A glutamate on a loop of a putative bacterial pterin-4-alpha-carbinolamine dehydratase stands out at the site considered here: the starting nanobody pairs an arginine with its charge and rests a proline and a tryptophan against it. The structures are computed, and every statement about binding comes from a predicted rating of the interface, with nothing measured.

The target sequence: MTARLAEKTCTPCRGGIPPLTREEAEALLAQAPEWGLMDDAHRIERTFRFRNFVESLAFVQKVGELAESEGHHPDISFGWGYATVSLRTKKIKGLHENDFIMAAKIDPLAPARTGS

The starting nanobody: QVQLQESGGGLVQPGGSLRLSCAASGFTIYDYAMSWVRQAPGEGREWVSSIIARSTITYYDDSVKGRFTIARDNVKNTLYLLMDSLKSDDTAVYYCTTALPDYSPGNRYPVWGQGTQVTVSS

A model of the two together, with the target as the first chain:
């Protein structure tokens, strides 16, 4: 059943389908367990920590490059020592498998857990 | 008070077996998806296996499929990872983790244990 999420490619979402149910989202979230499930299972979010602003900005740039290549874009808030990445699919007003594919691909862009 | 505490790690030869335990307190593990994640020295965290809330549905990373088994004991409130046919590539700190509500019932945030070291060397 389950190729790892990080091995999949995002597909265009044209809308007209319901968002994932909470149960479906929780099943996918188990494969990206560092992410939080937000807004009654309509959004996922993770905050990454870094030593300084330059490291945060470098990470955000890597996430941006990935988002362009996948055609699926997070919202990002960052500052000195942190970056918060938020994923949802606007066309369906909730979560799509793409959101979890992106989460799984974003995770390894951060350096090992001790920071950059 | 929510806690996850891993144990059962150790030094083992290639081809050997270990059973990791993750004792949970402060919540009922049956009600949440539970996961094992590992981290080798100098590497990022790697998802290993999950068992889904209120079900027997399990998922495994391809690198461990057929060798590892995730299970839970609802009476002891303990998650297990049964590891067979261990290889040097399995050397890592193993964490159990879950996503729990904190102050908003609509949200879930990750909770982690301290980890248990597994070392596979000849």
């Amino acid at each position: 059943m389950t190729a790892r999420l990080a091995e999949k490619t995002c597909t265009p979402c044209r809308g007209g389908i319901p968002p994932l149910t909470r149960e479906e989202a929780e099943a996918l979230l188990a494969q990206a367990p560092e992410w939080g499930l937000m807004d009654d299972a309509h959004r996922i979010e993770r905050t990454f920590r870094f030593r300084n602003f330059v490291e945060s900005l470098a990470f955000v740039q890597k996430v941006g490059e990935l988002a362009e290549s996948e055609g699926h874009h997070p919202d990002i808030s960052f500052g000195w020592g942190y970056a918060t990445v938020s994923l949802r699919t606007k066309k369906i007003k909730g979560l799509h498998e793409n959101d979890f594919i992106m989460a799984a691909k974003i995770d390894p862009l951060a350096p090992a857990r001790t920071g950059s | 008070q929510v806690q996850l505490q891993e144990s059962g790690g150790g030094l083992v030869q290639p081809g050997g077996s270990l059973r990791l335990s993750c004792a949970a307190s402060g919540f009922t593990i049956y009600d949440y998806a539970m996961s094992w994640v590992r981290q080798a020295p100098g590497e990022g965290r790697e998802w290993v296996s999950s068992i889904i809330a209120r079900s027997t549905i399990t998922y495994y990373d391809d690198s461990v499929k057929g060798r590892f088994t995730i299970a839970r004991d609802n009476v002891k409130n303990t998650l297990y990872l049964l590891m067979d046919s261990l290889k040097s590539d399995d050397t890592a700190v193993y964490y159990c983790t879950t996503a729990l509500p904190d102050y908003s019932p609509g949200n879930r945030y990750p909770v982690w244990g301290q980890g248990t070291q597994v070392t596979v060397s000849s």

Numbering runs sequentially along each chain, without an antibody scheme. The glutamate is target E34, and its binder partners are R45, P110 and W112. On one side of it lies a target helix that includes R22 to Q31. On the other, a strand from G36 to M38 leads into a loop carrying D39 and D40. The binder's CDR3 runs along this strand and loop, while its framework W47 and CDR2 I52 lie against the helix. Each variant is compared with the working design, the best sequence so far.

## Variant 1: N107M

N107M is predicted to weaken binding greatly. In the binder's CDR3, N107 rests against target M38 and hydrogen-bonds to the backbone of target D39. Methionine lacks the amide that makes this bond, a plausible cause of the drop, although the variant cannot be placed reliably on the target.

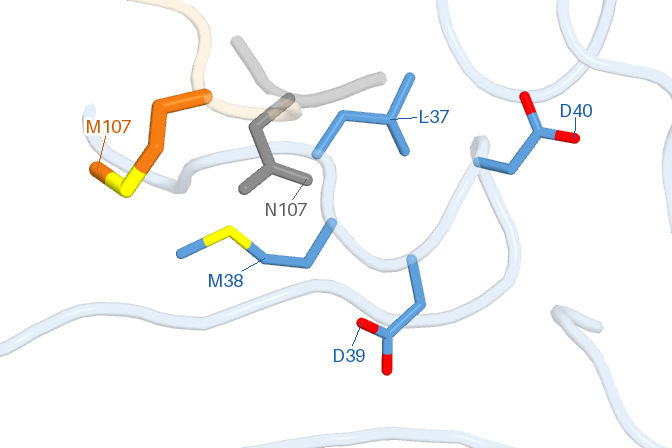
N107M is shown with the old side chain in gray, the new one in orange, and target L37, M38, D39 and D40 in blue. The close-ups each come from a single predicted structure, whose polar contacts are dashed; some don't hold up in repeat predictions, and the text doesn't count them.

## Variant 2: S50G+N107L

S50G+N107L scores far below the working design. Binder S50, in CDR2, only grazes target A30, while leucine at 107 removes the polar group that reaches target D39. The modelled complex is uncertain, and this pair alone cannot divide the blame.

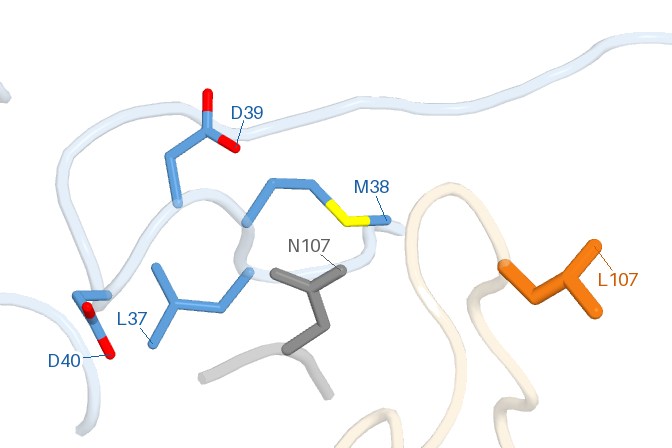
N107L is shown beside target L37 to D40, with the variant laid onto the earlier design's pose.

## Variant 3: Y59F+R108K

Predicted affinity is lower with Y59F+R108K. Binder Y59 touches target M1. Binder R108 lies against target L37, shares a backbone hydrogen bond with it, and sits near the like charge of target R22. Both replacements are conservative, and without a dependable pose the loss goes unexplained.

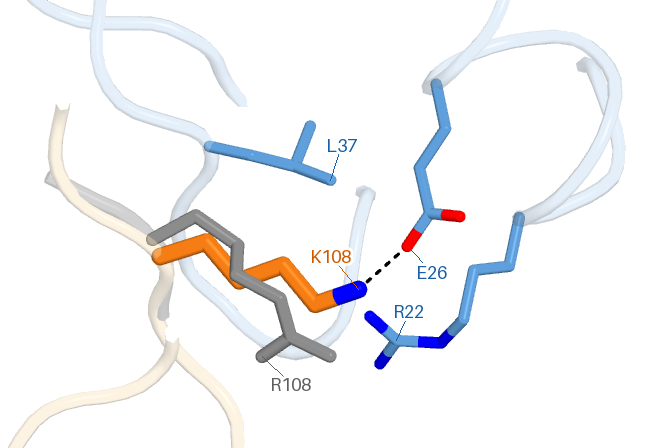
R108K is shown with target R22, E26 and L37.

## Variant 4: R108Y+P110H

With R108Y+P110H, predicted affinity is much lower. Aromatic rings replace the binder residues that meet target L37 and E34. They may crowd this stretch of CDR3 or change its shape, but no trustworthy arrangement emerges to show either effect.

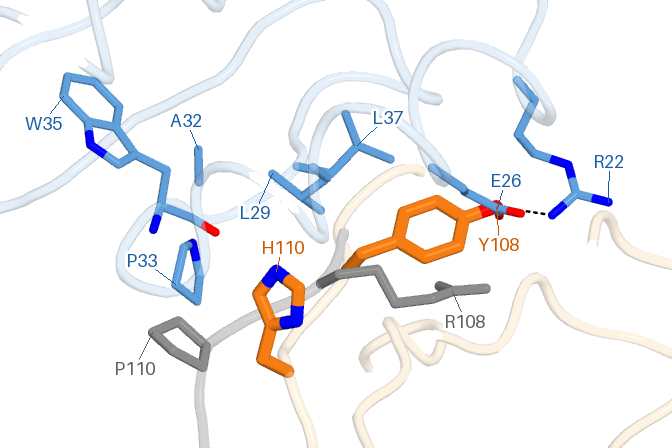
R108Y+P110H is shown among target residues including R22, L29, P33, W35 and L37.

## Variant 5: R108G

R108G scores far below the working design. Glycine could in principle keep the backbone bond to target L37, but it has no side chain to lay against that residue and makes the loop more flexible. Either might matter, though the variant's placement is unresolved.

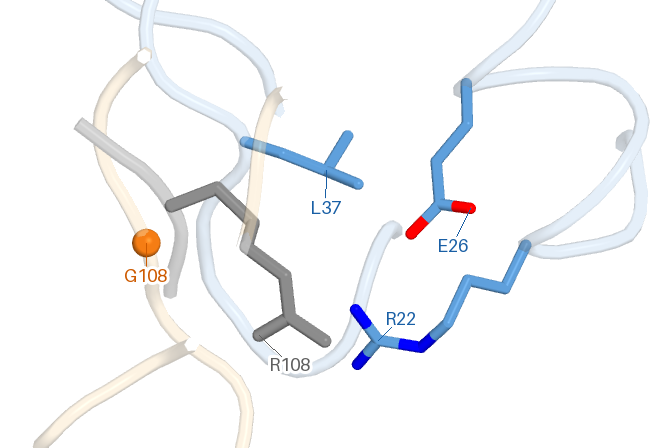
R108G appears alongside target R22, E26 and L37.

## Variant 6: P110K

P110K is predicted to weaken binding sharply. Binder P110 sits against target E34, so a positive lysine might seem a natural partner, yet no convincing complex results. Proline's compact ring and constrained backbone probably count for more here than a possible charge pair.

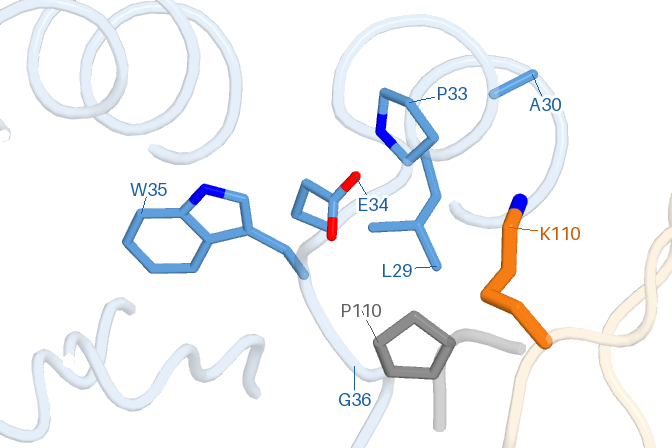
P110K is shown with target L29, A30 and P33 to G36.

## Variant 7: S50T+R108I

S50T+R108I lowers predicted affinity. Threonine adds a methyl group where binder S50 brushes target A30, and isoleucine puts a branched hydrocarbon where binder R108 meets target L37. The new contacts are too uncertain to assign the loss to either.

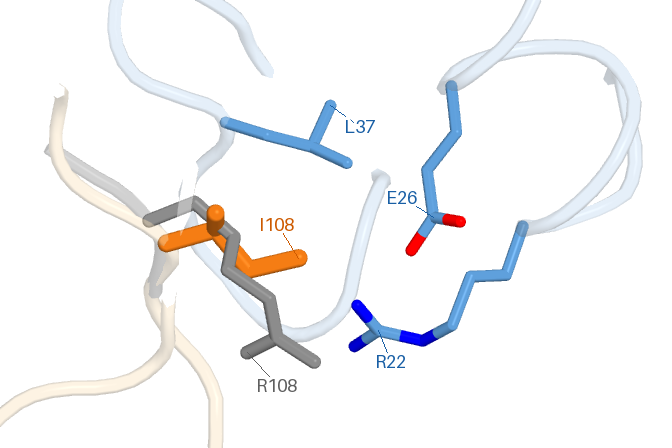
R108I is drawn near target R22, E26 and L37.

## Variant 8: N107L

On its own, N107L scores far below the working design, so a loss like that of variant 2 does not require S50G. Leucine is about asparagine's size but cannot hydrogen-bond through its side chain to target D39. This suggests that polarity matters, though there is again no reliable pose to inspect.

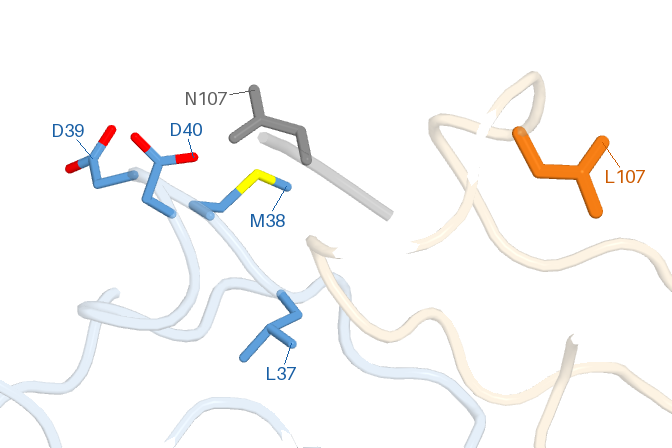
N107L is shown near target M38 and D39, with the variant superimposed on the earlier design's pose.

## Variant 9: P110Y

Predicted affinity is far lower for P110Y. A large aromatic side chain replaces the small ring against target E34, and the binder finds no well-defined position. Since the chemically different lysine fares similarly, the likely common cause is added bulk or the loss of proline's rigidity.

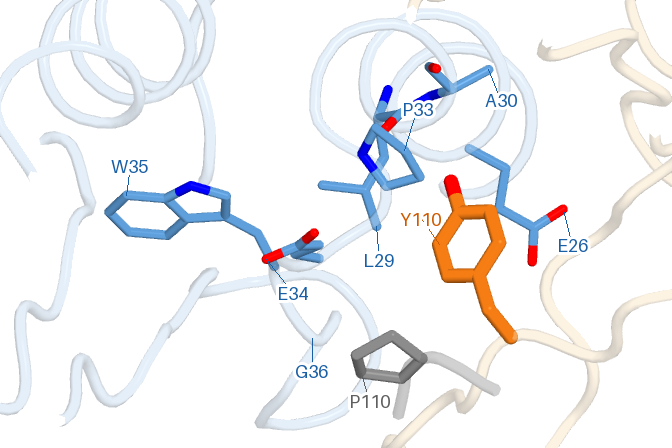
P110Y is shown among target residues including L29, P33, E34 and W35.

## Variant 10: A99L

A99L is predicted to strengthen binding. Alanine at this CDR3 position scarcely reaches L29 on the target helix, whereas leucine packs against it. The longer hydrocarbon probably closes a gap and shields nonpolar surface from water. A99L is carried into the working design.

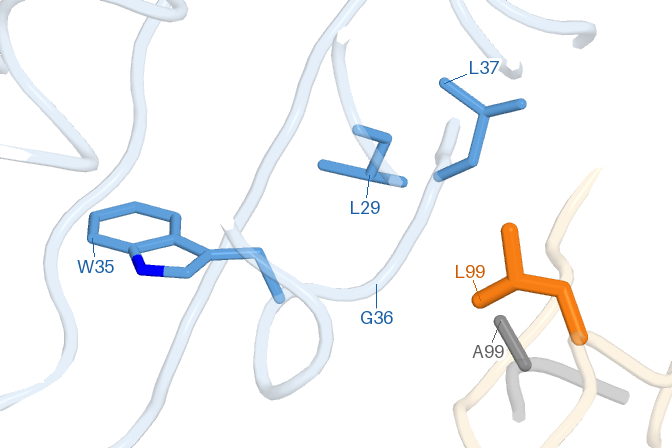
A99L is shown with target L29, W35, G36 and L37.

## Variant 11: I52M

I52M scores above the working design. Binder I52 touches target A27 in the starting complex but has no consistent contact once A99L is present. Methionine settles against A27, plausibly because its longer, unbranched chain reaches the helix more easily. The working design now carries I52M+A99L.

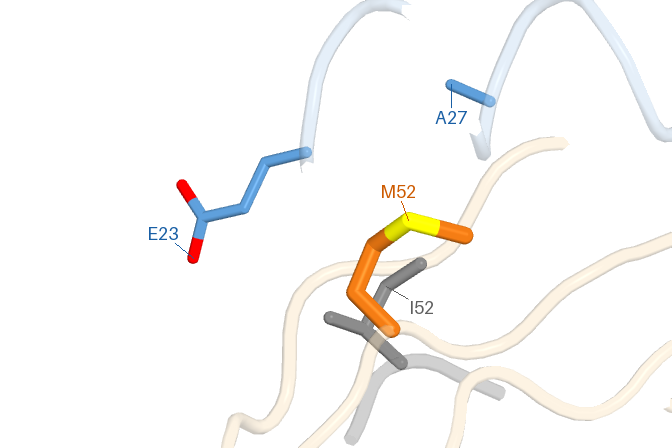
I52M is shown beside target E23 and A27.

## Variant 12: A33I+G106R

Predicted affinity is higher with A33I+G106R. In the binder's CDR1, isoleucine turns a glancing touch on target E26 into packing. In CDR3, arginine keeps glycine's backbone hydrogen bonds to target D39 and D40, and adds packing and salt bridges with both, a good chemical match for an acidic loop. Binder W112 also gains a hydrogen bond to the backbone of target P33. Neither replacement is tested alone, so the gain belongs to the pair, and both join the working design.

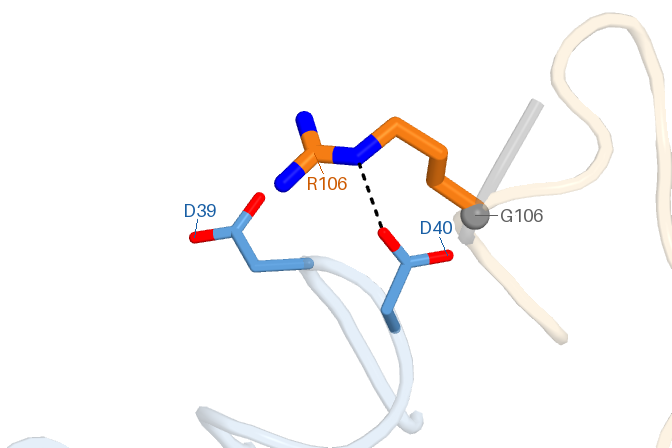
G106R is shown with target D39 and D40.

## Variant 13: L99P+R106N

L99P+R106N is predicted to weaken binding greatly. Proline still touches target L29, but asparagine at 106 holds no lasting contact, giving up both the salt bridges and the backbone bonds to target D39 and D40. The bond from binder W112 to target P33 also disappears. Release of the acidic loop is the most visible change, although proline may contribute by distorting CDR3.

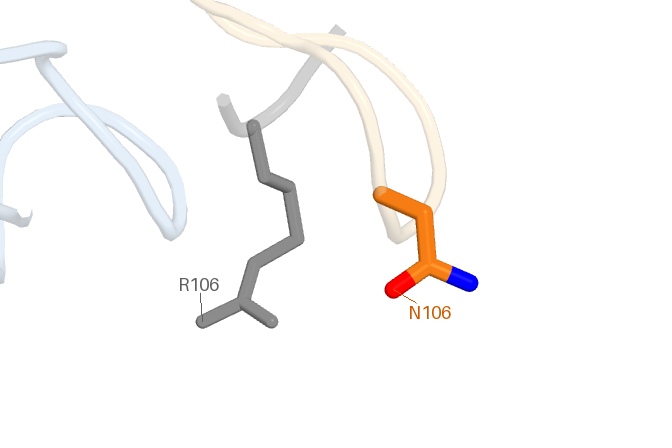
R106N is shown with the old binder laid onto the new pose and no target residue near enough to draw.

## Variant 14: R108H+P110H

R108H+P110H scores far below the working design. Binder R108 by now forms a salt bridge with target E26, which histidine loses while keeping the backbone bond to L37. At binder position 110, packing shifts from target E34 and W35 to L29 and P33, with new hydrogen bonds to the backbones of P33 and W35. Binder W112 meanwhile loses its bond to P33. New hydrogen bonds need not compensate for the contacts they accompany the loss of, and the earlier replacements of P110 make it the likelier source of trouble.

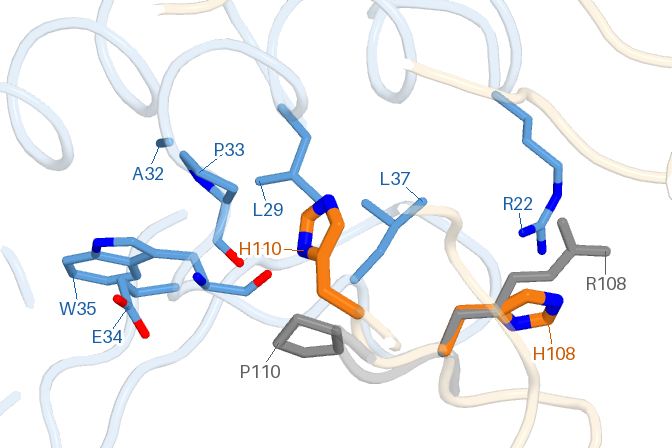
R108H+P110H is shown among target residues including L29, P33, E34, W35 and L37.

## Variant 15: Y59H+N107G

Y59H+N107G lowers predicted affinity. Binder Y59 lies against target M1 and A27, while the smaller histidine only skims A27. Glycine at 107 loses the hydrogen bond to target D39 and hardly reaches L37 and M38. Both positions give up contact, so either could contribute.

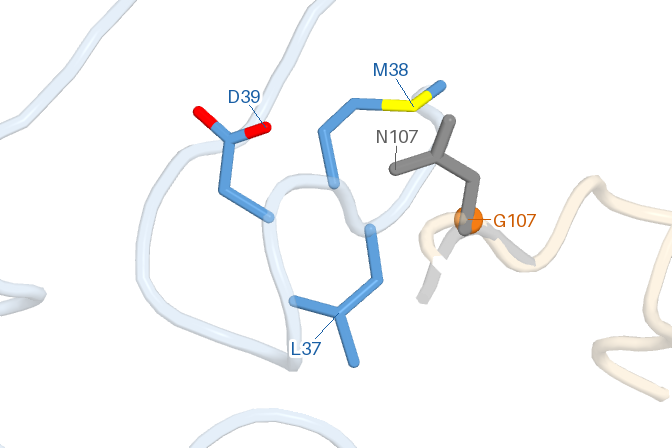
N107G is shown with target L37, M38 and D39.

## Variant 16: N107M

Made in the current working design, N107M again scores lower, though less severely than in variant 1. This time the contacts can be read: methionine keeps the packing against target M38 but loses the bond to the D39 backbone. That supports the inference that asparagine's amide is what this position needs.

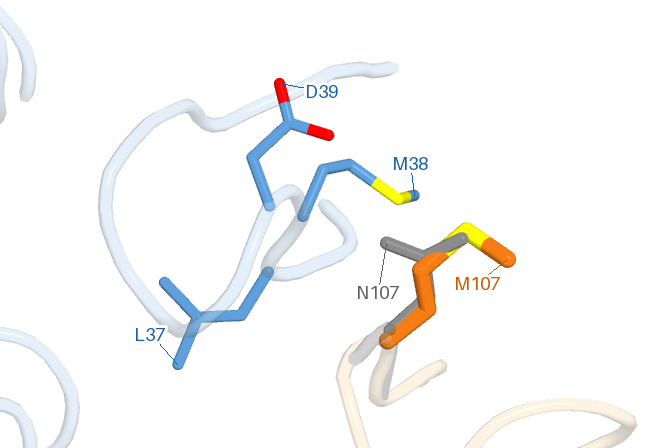
N107M appears beside target L37, M38 and D39.

## Variant 17: R108L

R108L leaves predicted affinity about the same. Leucine keeps the backbone bond to target L37 and packs against that residue. It loses the salt bridge to target E26 but also removes the positive charge near target R22, and these effects may cancel. The working design keeps R108.

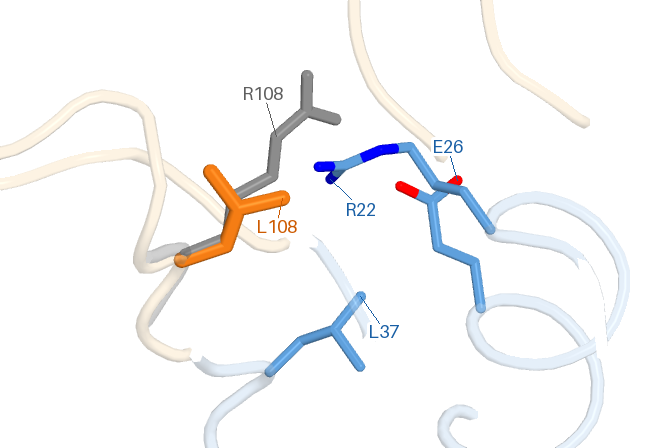
R108L is shown with target R22, E26 and L37.

## Variant 18: R108M

R108M scores level with the working design and is not carried forward. Methionine retains the backbone bond to target L37 without leucine's added packing. Arginine's charge therefore looks dispensable in this design, perhaps because attraction to target E26 is offset by repulsion from R22.

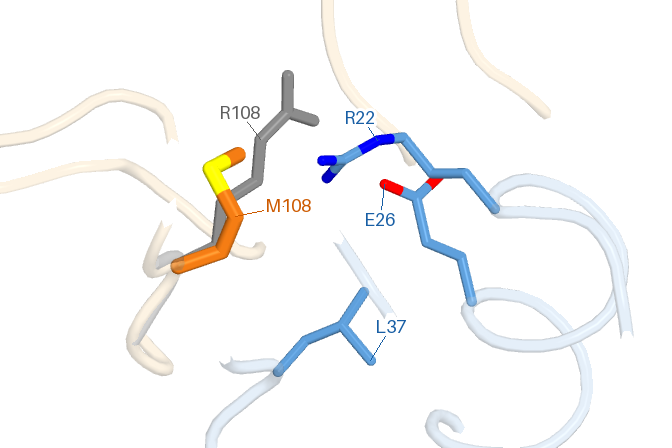
R108M is drawn beside target R22, E26 and L37.

## Variant 19: M52T+R108K

M52T+R108K is predicted to weaken binding. Lysine reproduces arginine's contacts, but the short threonine loses the packing of binder M52 against target E23 and A27. Binder W112 also loses its bond to target P33. The contacts point toward position 52, although lysine is never tested alone and cannot be cleared.

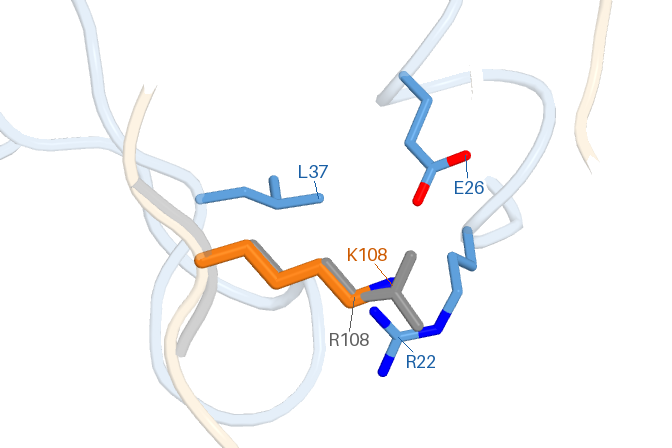
R108K is shown near target R22, E26 and L37.

## What this target wants from a binder

The best design in the series is variant 12, which carries A33I+I52M+A99L+G106R. Its predicted affinity is far higher than that of the start, and its interface is modelled with confidence.

Its sequence: QVQLQESGGGLVQPGGSLRLSCAASGFTIYDYIMSWVRQAPGEGREWVSSIMARSTITYYDDSVKGRFTIARDNVKNTLYLLMDSLKSDDTAVYYCTTLLPDYSPRNRYPVWGQGTQVTVSS

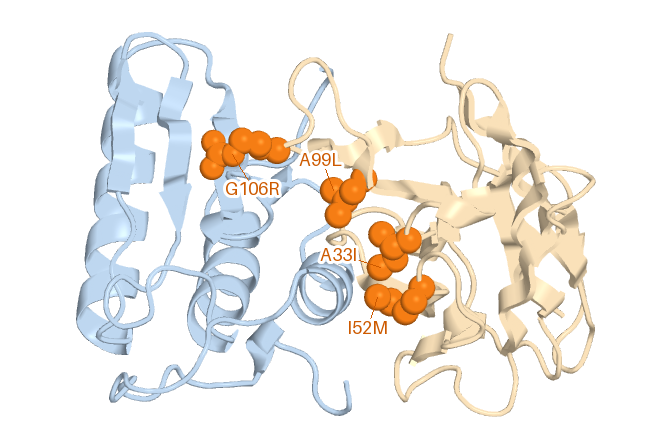
The whole final complex is shown with the target in pale blue, the binder in pale orange and the side chains that differ from the start as orange spheres.

The predictions favor a CDR3 that hydrogen-bonds to the target's backbone at L37, D39 and D40. Binder position 107 does best as asparagine, whose amide reaches D39, and position 110 as proline, against target E34 and W35. Arginine at binder position 106 complements the two aspartates, although its benefit is seen only together with binder I33 against target E26. Binder position 108 is more permissive in the final design, where arginine, leucine and methionine score alike and all keep the backbone bond.

Along the target helix, the predictions favor hydrophobic side chains long enough to make contact: binder L99 against L29, and binder M52 against E23 and A27. Binder Y59 and Y109 add packing against target M1 and M38, respectively. The framework also takes part, though none of its contacts is varied: binder R45 pairs with target E34, binder E46 and D61 pair with target R4, and binder V37, W47 and W112 cover target A30, Q31 and P33.

The predictions argue most clearly against trading the binder's amide at 107 for a hydrophobic side chain, putting a large residue in place of proline 110, or cutting position 108 down to glycine. Smaller side chains at 52, 59 and 106 and proline at 99 also look unfavorable, though that evidence comes only from paired replacements.